Design review of a nanobody against a DUF7793 domain-containing protein

The target was a DUF7793 domain-containing protein: MNDFKQKKSKNKVWMEENIVYYILSTEVDEQEAILLNDIGGSYINSGQASYVLIGLQKQSSKFSSSARKIWVRFLQNENIKRVAMFGGNVVVRTLASFVIAATGKKNIKFFSEKDKALEWLLGK

The starting nanobody, numbered sequentially along its chain, was: QVQLVESGGGLVQAGGSLRLSCTASGRVSDVFEIAWFRQAPGKERDRVSAIILAVDITWYHDSVKGRFTISRDNAKNTVYLQMNSLKPEDTAVYYCAAKLRGSGFVSPDYDYWGQGTQVTVSS

The two are predicted to dock like this:
Amino acid sequence: MNDFKQKKSKNKVWMEENIVYYILSTEVDEQEAILLNDIGGSYINSGQASYVLIGLQKQSSKFSSSARKIWVRFLQNENIKRVAMFGGNVVVRTLASFVIAATGKKNIKFFSEKDKALEWLLGK
Amino acid sequence: QVQLVESGGGLVQAGGSLRLSCTASGRVSDVFEIAWFRQAPGKERDRVSAIILAVDITWYHDSVKGRFTISRDNAKNTVYLQMNSLKPEDTAVYYCAAKLRGSGFVSPDYDYWGQGTQVTVSS
Repeated sequence: MNDFKQKKSKNKVWMEENIVYYILSTEVDEQEAILLNDIGGSYINSGQASYVLIGLQKQSSKFSSSARKIWVRFLQNENIKRVAMFGGNVVVRTLASFVIAATGKKNIKFFSEKDKALEWLLGK
Repeated sequence: QVQLVESGGGLVQAGGSLRLSCTASGRVSDVFEIAWFRQAPGKERDRVSAIILAVDITWYHDSVKGRFTISRDNAKNTVYLQMNSLKPEDTAVYYCAAKLRGSGFVSPDYDYWGQGTQVTVSS
């Protein structure tokens, strides 16, 4: 693992059980979106995970136009059963809603809080 | 373009060990992930292990956990599969495959494949 990159980036991706988790707290440009989603996609496409939970930090996470296109492509992955998103400010939530709409998927929902997102993601 | 060459296969007694190598050439900086697959006659090709090169995240199929170890040597552009405690059920042609940066989140398919190396484990 490249510890130097982790120390400079606050964006995170990891897997626990059947869920790929994202915490997006800093700017996500095209290269960051590719790295994050290559990692998350590896978990999904190997069958290790089927669910995605995306946390958007309150600090405005800037997503370039090209980064948003990368996220749309990832979220269209047919091996994902459900995607839940939560958090963010009004600007970030607006961008997220545009990304969700662009996917054309019905298995993606936005929540104000993590607990509600996780409850829905797991069928609770 | 990326080319992959496997080596290190052979015949080994049950309980023995082998180390497979997958050497990459060409535009190796574009490679995000290297995986090992195996295919026994009449069986589907199964993913055995994988490594995400940028962050050294590894994965193992349950049937090989604790026995196989994937690792890499960046200076040689080589990924290794150390196979210990081999069983007759491990007999197969082993392939390495590469997934390029930016392709891994859309499709389960791998972009480049090696020719394969035979591993035969006798009882």

All structures and binding effects described here were computed, and none was measured.

Step 1 changed G to K at binder position 102, in CDR3, and predicted affinity was much lower. The glycine backbone had hydrogen-bonded to target D38, on a helix, whereas the variant could not be placed reliably on the target. Although lysine could complement an aspartate's charge, the loop probably lay too close to the helix to admit a side chain. The starting design remained the parent.

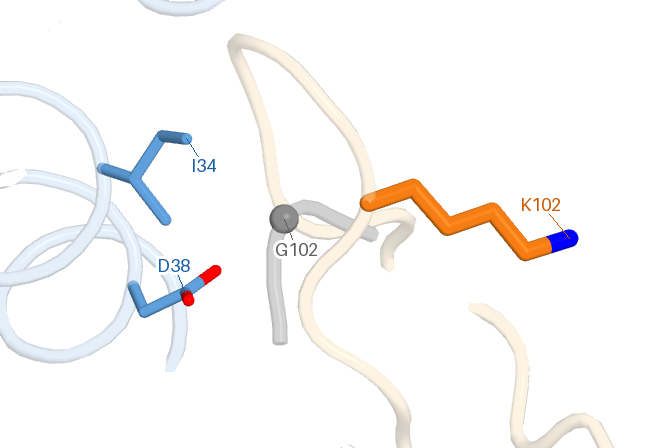
G to K at position 102, laid onto the parent's pose near target I34 and D38, with the old side chain gray, the new one orange and target residues blue. Each close-up shows one of several predicted models, with close polar atoms joined by dashes; the text goes by what most predictions agree on, which may be fewer bonds.

Step 2 combined T to P at position 58 in CDR2 with S to R at position 103 in CDR3. Predicted affinity was higher, and both mutations were carried forward. Position 58 had no consistent target contact before or after. S103 had only grazed target D38, while R103 hydrogen-bonded to it through the binder's backbone. The pose shifted, costing CDR3 some contacts with target N45 and N77, and the gain could not be assigned to either mutation alone.

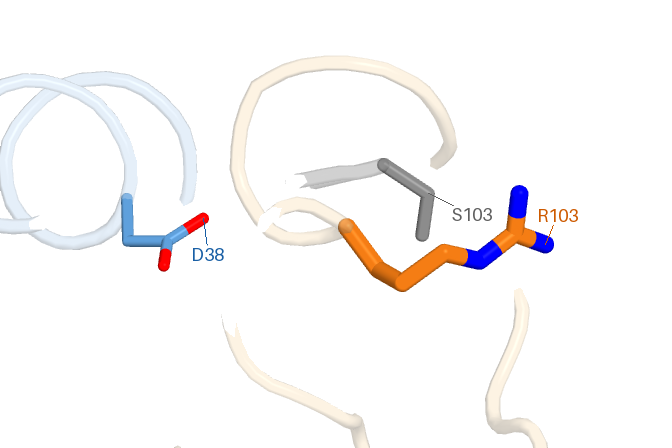
S to R at position 103, beside target D38.

In step 3, I to S at position 57 in CDR2 gave higher predicted affinity and a new parent. Isoleucine had scarcely reached target Y43, but serine hydrogen-bonded to it, suggesting that a small polar group suited this spot. Binder I52 also settled against Y43, and framework V79 against target F4.

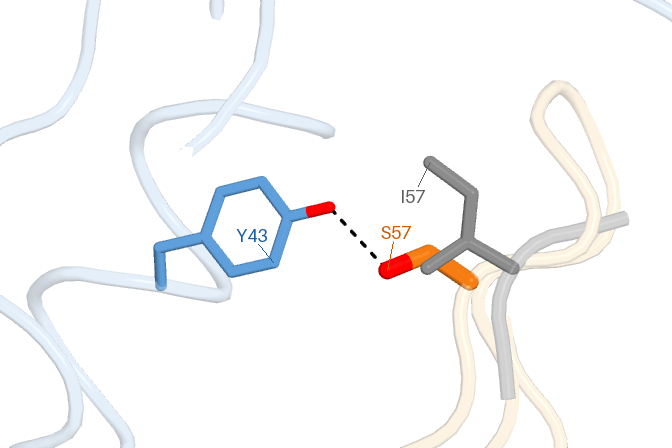
I to S at position 57, beside target Y43.

Step 4 changed F to Y at position 32 in CDR1. Predicted affinity was far lower, so the parent stood. Phenylalanine had rested against target D38 and I39, and tyrosine kept only the D38 contact. The added hydroxyl, which needs both room and a polar partner, may have displaced the ring from the hydrophobic I39.

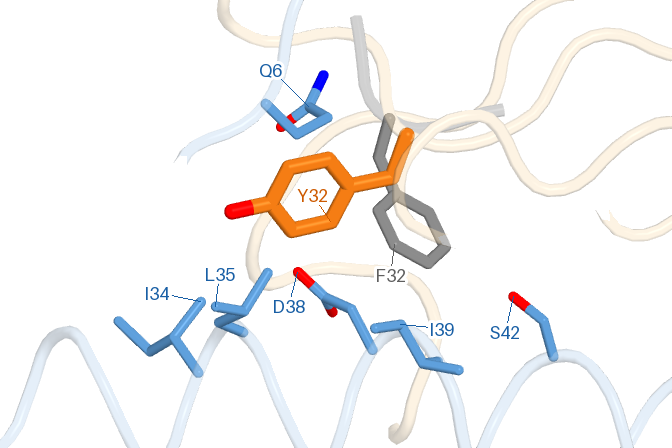
F to Y at position 32, among target L35, D38, I39 and S42.

Step 5, G to S at position 102, left predicted affinity much lower and was discarded. Serine kept the backbone hydrogen bond to target D38 and added one from its side chain, while binder V106 gained contacts along the helix. However, binder R101, R103 and G104 lost their hydrogen bonds to target Q31, D38 and N45, respectively. Even a small side chain apparently rearranged a loop that relied on glycine's compactness or backbone freedom.

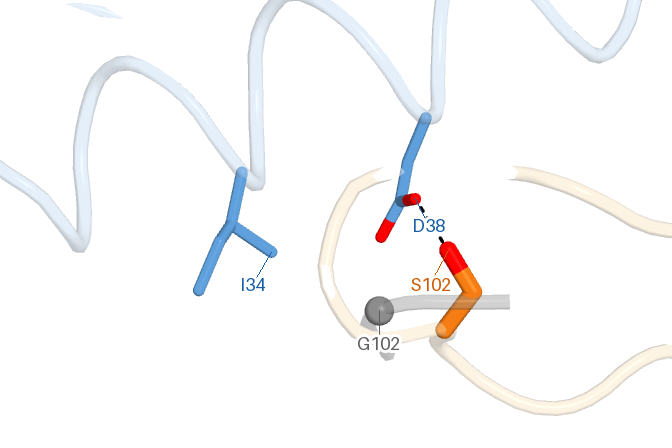
G to S at position 102, near target I34 and D38.

Step 6 changed I to L at position 52 in CDR2, and predicted affinity was essentially unchanged. Both isomers lay against target S42 and Y43, consistent with their similar size and hydrophobicity. Binder E33 lost its hydrogen bond to S42 without an evident net cost. The parent kept isoleucine.

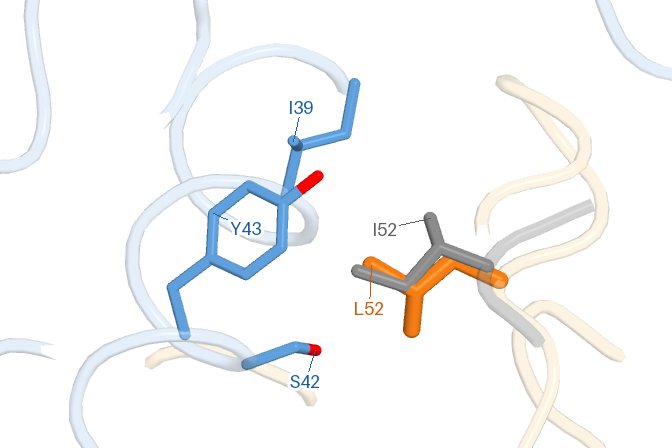
I to L at position 52, near target I39, S42 and Y43.

Step 7 paired R to L at position 101 with F to L at position 105, both in CDR3. Predicted affinity came out lower, and neither was kept. L101 traded a hydrogen bond to target Q31 for packing against K5, I34, L35 and D38. Binder F105 had nestled among target I34, N37, D38, I70, R73 and F74, of which leucine reached only N37 and F74. Binder R103 also lost its bond to D38. Leucine plausibly underfilled the ring's site, though either mutation could have caused the decline.

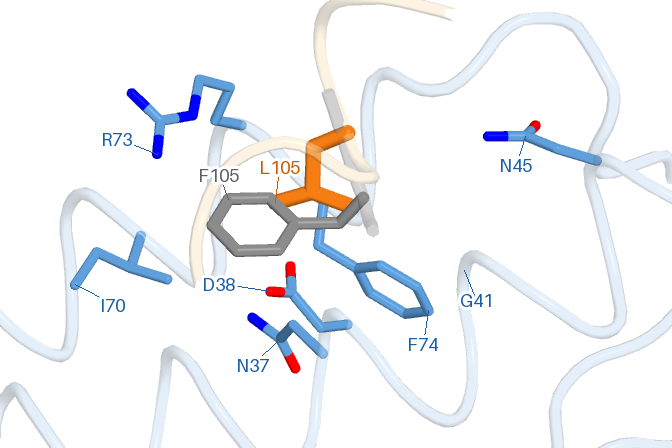
F to L at position 105, among target N37, D38, I70, R73 and F74.

In step 8, V to F at position 31 in CDR1 and R to Y at position 101 together gave lower predicted affinity, leaving the parent in place. Position 31 touched target F4 either way. Y101 leaned on target K7 and L35 instead of bonding to Q31. Further along CDR3, R103 lost its bond to target D38, and F105 lost contact with D38 and I70. This suggested a displaced loop, without isolating the mutation responsible.

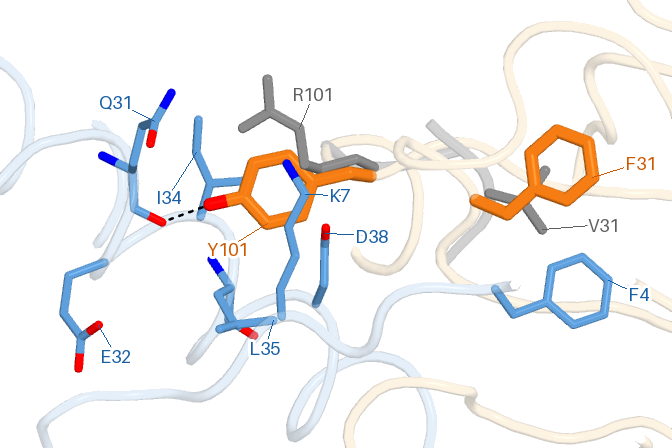
V to F at position 31 and R to Y at position 101, near target F4, K7, Q31 and L35.

Step 9 changed A to H at position 54 in CDR2. Predicted affinity was lower, and alanine stayed. It had sat against target K7, with a hydrogen bond joining their backbones. Histidine contacted target L35 instead, and binder V28 lost contact with target F4. The ring was probably too bulky for a close approach to the target's N-terminal loop.

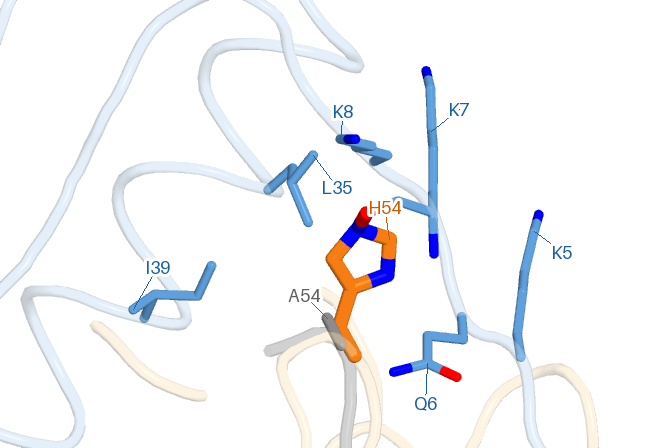
A to H at position 54, near target K7, L35 and I39.

Step 10 combined S to I at position 57 with S to D at position 107 in CDR3. The pair had lower predicted affinity and was dropped. Restoring isoleucine removed the hydrogen bond to target Y43, and binder I52 lost its packing there too. Position 107 only brushed target N45 in either form. The result agreed with step 3, although the new negative charge might also have contributed.

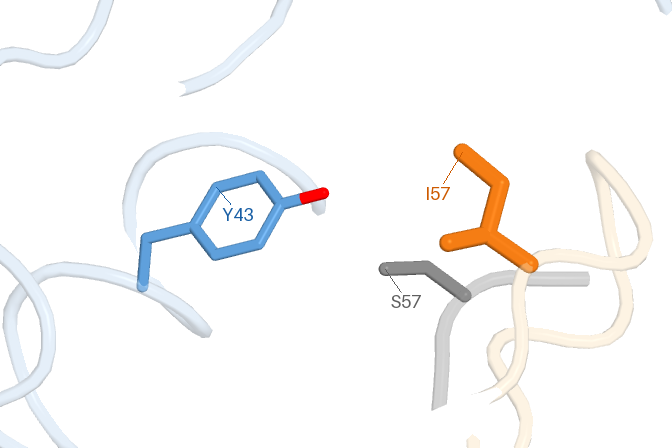
S to I at position 57, beside target Y43.

Step 11 changed L to M at position 53 and A to S at position 54, both in CDR2. Predicted affinity was higher, and this variant became the parent. Methionine kept leucine's contact with target F4, perhaps fitting the ring better through its flexibility. The serine hydroxyl bonded to the backbone of target K7, replacing alanine's contacts. Binder P108 regained target N45, while I52 lost its packing on S42 and Y43, and S57 its bond to Y43. That bond thus appeared dispensable here, and neither mutation could be credited alone.

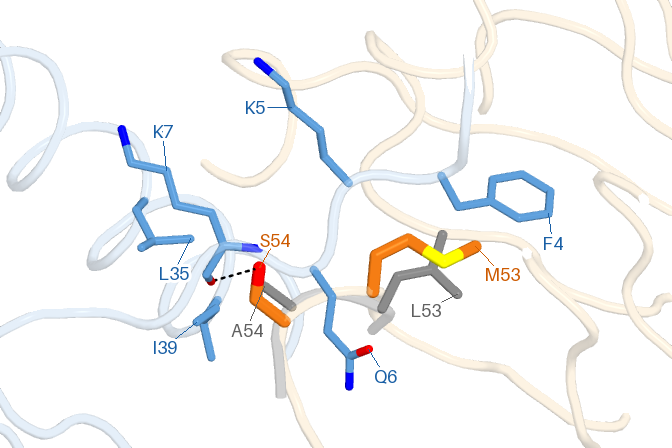
L to M at position 53 and A to S at position 54, near target F4, Q6 and K7.

With step 12, V to P at position 28 in CDR1, predicted affinity was far lower, and the parent was retained. Valine had packed against target D3 and F4 and made a backbone hydrogen bond to N2. Proline held no lasting contact, and nearby binder A24, G26 and S29 lost contacts with target F4, N2 and K5. Proline's constrained backbone and missing amide hydrogen likely disrupted the pairing of these loops.

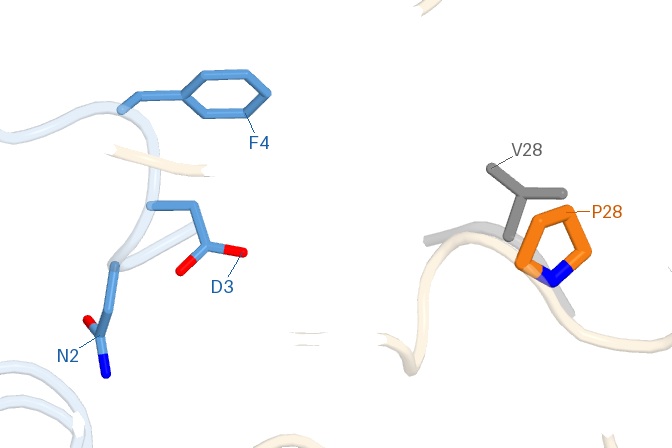
V to P at position 28, near target N2, D3 and F4.

Step 13 changed M to I at position 53. Predicted affinity was lower, so methionine stayed. Both residues touched target F4. Binder I52 and N77 gained contacts, while V28 lost its bond to target N2 and P108 its contact with N45. These mixed changes gave no clear explanation, though isoleucine's branching near the backbone may have fitted less well.

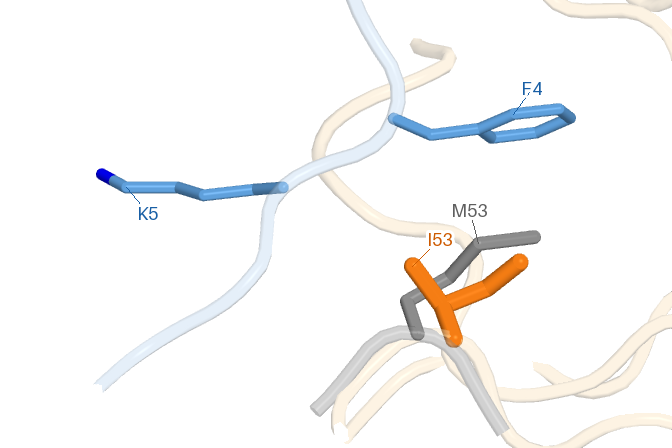
M to I at position 53, near target F4 and K5.

Step 14 made R to Y at position 101 alone, which gave much lower predicted affinity and was not kept. In this parent, arginine only skimmed target Q31, I34 and D38. Tyrosine engaged more, bonding to the backbone of target K5 and packing against K7 and L35. Yet binder R72 and G104 lost hydrogen bonds to target Q6 and S42, and V106 left target R73. Accommodating the ring, or losing a positive charge near D38, seemingly cost more than the new contacts returned.

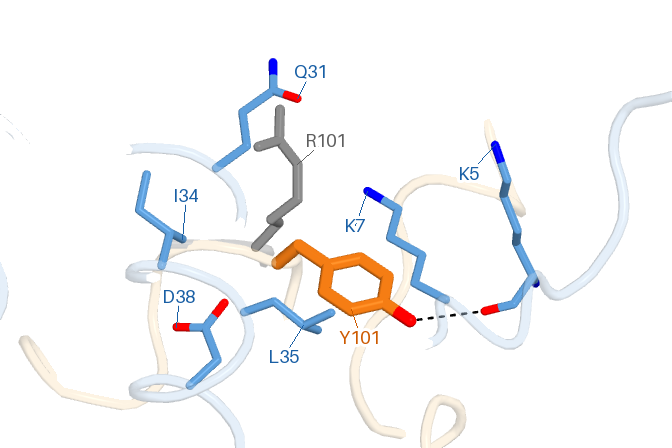
R to Y at position 101, near target K5, K7, Q31, L35 and D38.

Step 15 joined F to Y at position 32 with R to Y at position 101. Predicted affinity was far lower, and the parent stood. No reliable pose emerged, so the new contacts could not be assessed. Each mutation had been unfavorable alone, and neither rescued the other.

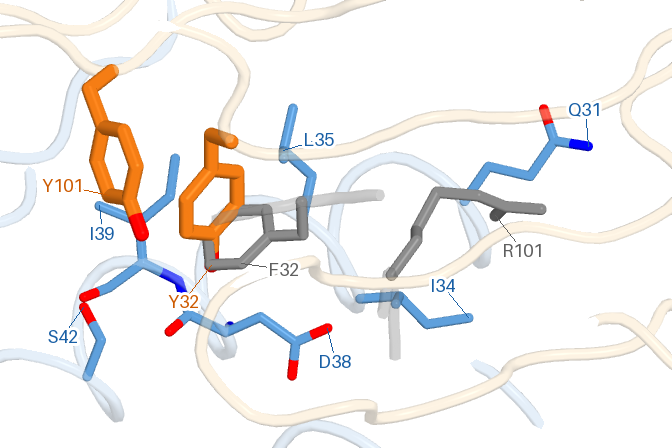
F to Y at position 32 and R to Y at position 101, with target Q31, I34, D38 and I39.

In step 16, F to Y at position 32 came with S to A at position 54. This pair had much lower predicted affinity and was set aside. Y32 bonded to the backbone of target D38 and touched D38 and S42, but again lost I39. A54 contacted target Q6 and I39 in place of the bond to K7. CDR1 gained bonds to Q6, while binder R72 and G104 lost theirs to Q6 and S42. Given step 4, tyrosine was the likelier cause, even with a partner for its hydroxyl.

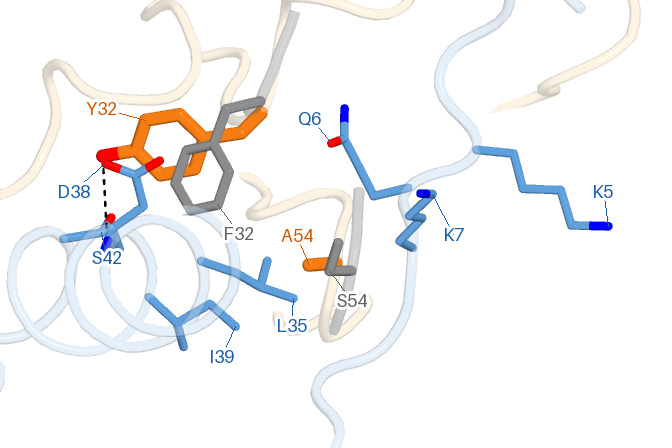
F to Y at position 32 and S to A at position 54, near target Q6, K7, D38, I39 and S42.

Step 17 combined S to A at position 54 with R to Y at position 101. Predicted affinity was far lower, and neither was adopted. A54 bonded backbone to backbone with target K7, Y101 lay against target K5, I34, L35 and D38, and binder S57 recovered its bond to Y43. However, binder S29, R72 and V79 lost contacts with target K5, Q6 and F4. As in step 14, tyrosine may have unsettled the wider interface, although alanine's share remained unknown.

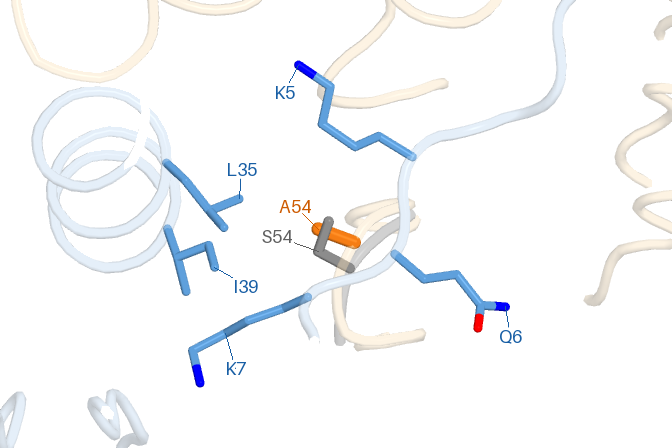
S to A at position 54, near target K5, Q6 and K7.

The best design came from step 11 and had much higher predicted affinity than the start. It carried M53, S54, S57, P58 and R103, and its interface was modelled with confidence.

Its sequence was: QVQLVESGGGLVQAGGSLRLSCTASGRVSDVFEIAWFRQAPGKERDRVSAIIMSVDSPWYHDSVKGRFTISRDNAKNTVYLQMNSLKPEDTAVYYCAAKLRGRGFVSPDYDYWGQGTQVTVSS

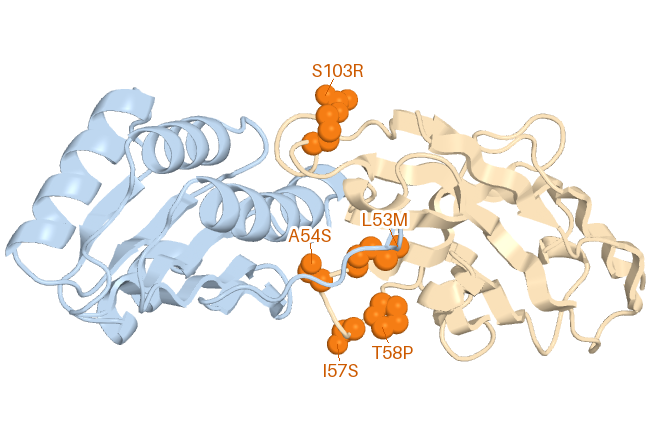
The whole final complex, with the target pale blue, the binder pale orange and side chains that differ from the start as orange spheres.

The predictions favored a binder that held both the target's N-terminal loop and its helical face. At the loop, target F4 was surrounded by mostly hydrophobic binder residues: A24, V28, V31, I34, M53, N74 and V79. The CDR1 backbone bonded to target N2, and framework R72 to Q6. Methionine was preferred to isoleucine at position 53, alongside a small residue at 54 that could bond to the backbone of target K7.

On the helical face, the predictions favored phenylalanine at binder position 32 against target D38 and I39, and glycine at 102, within a stretch whose backbone bonded to D38, S42 and N45. Serine was preferred to isoleucine at 57, and position 52 accepted isoleucine or leucine. Support for P58, R103 and the F105 ring against target I70, R73 and F74 came only from paired mutations. The changes to avoid were proline at 28, tyrosine at 32, histidine at 54, a side chain at 102, and tyrosine or possibly leucine in place of R101. Several of these added local contacts while losing others across the interface, and predicted affinity was lower despite the additions.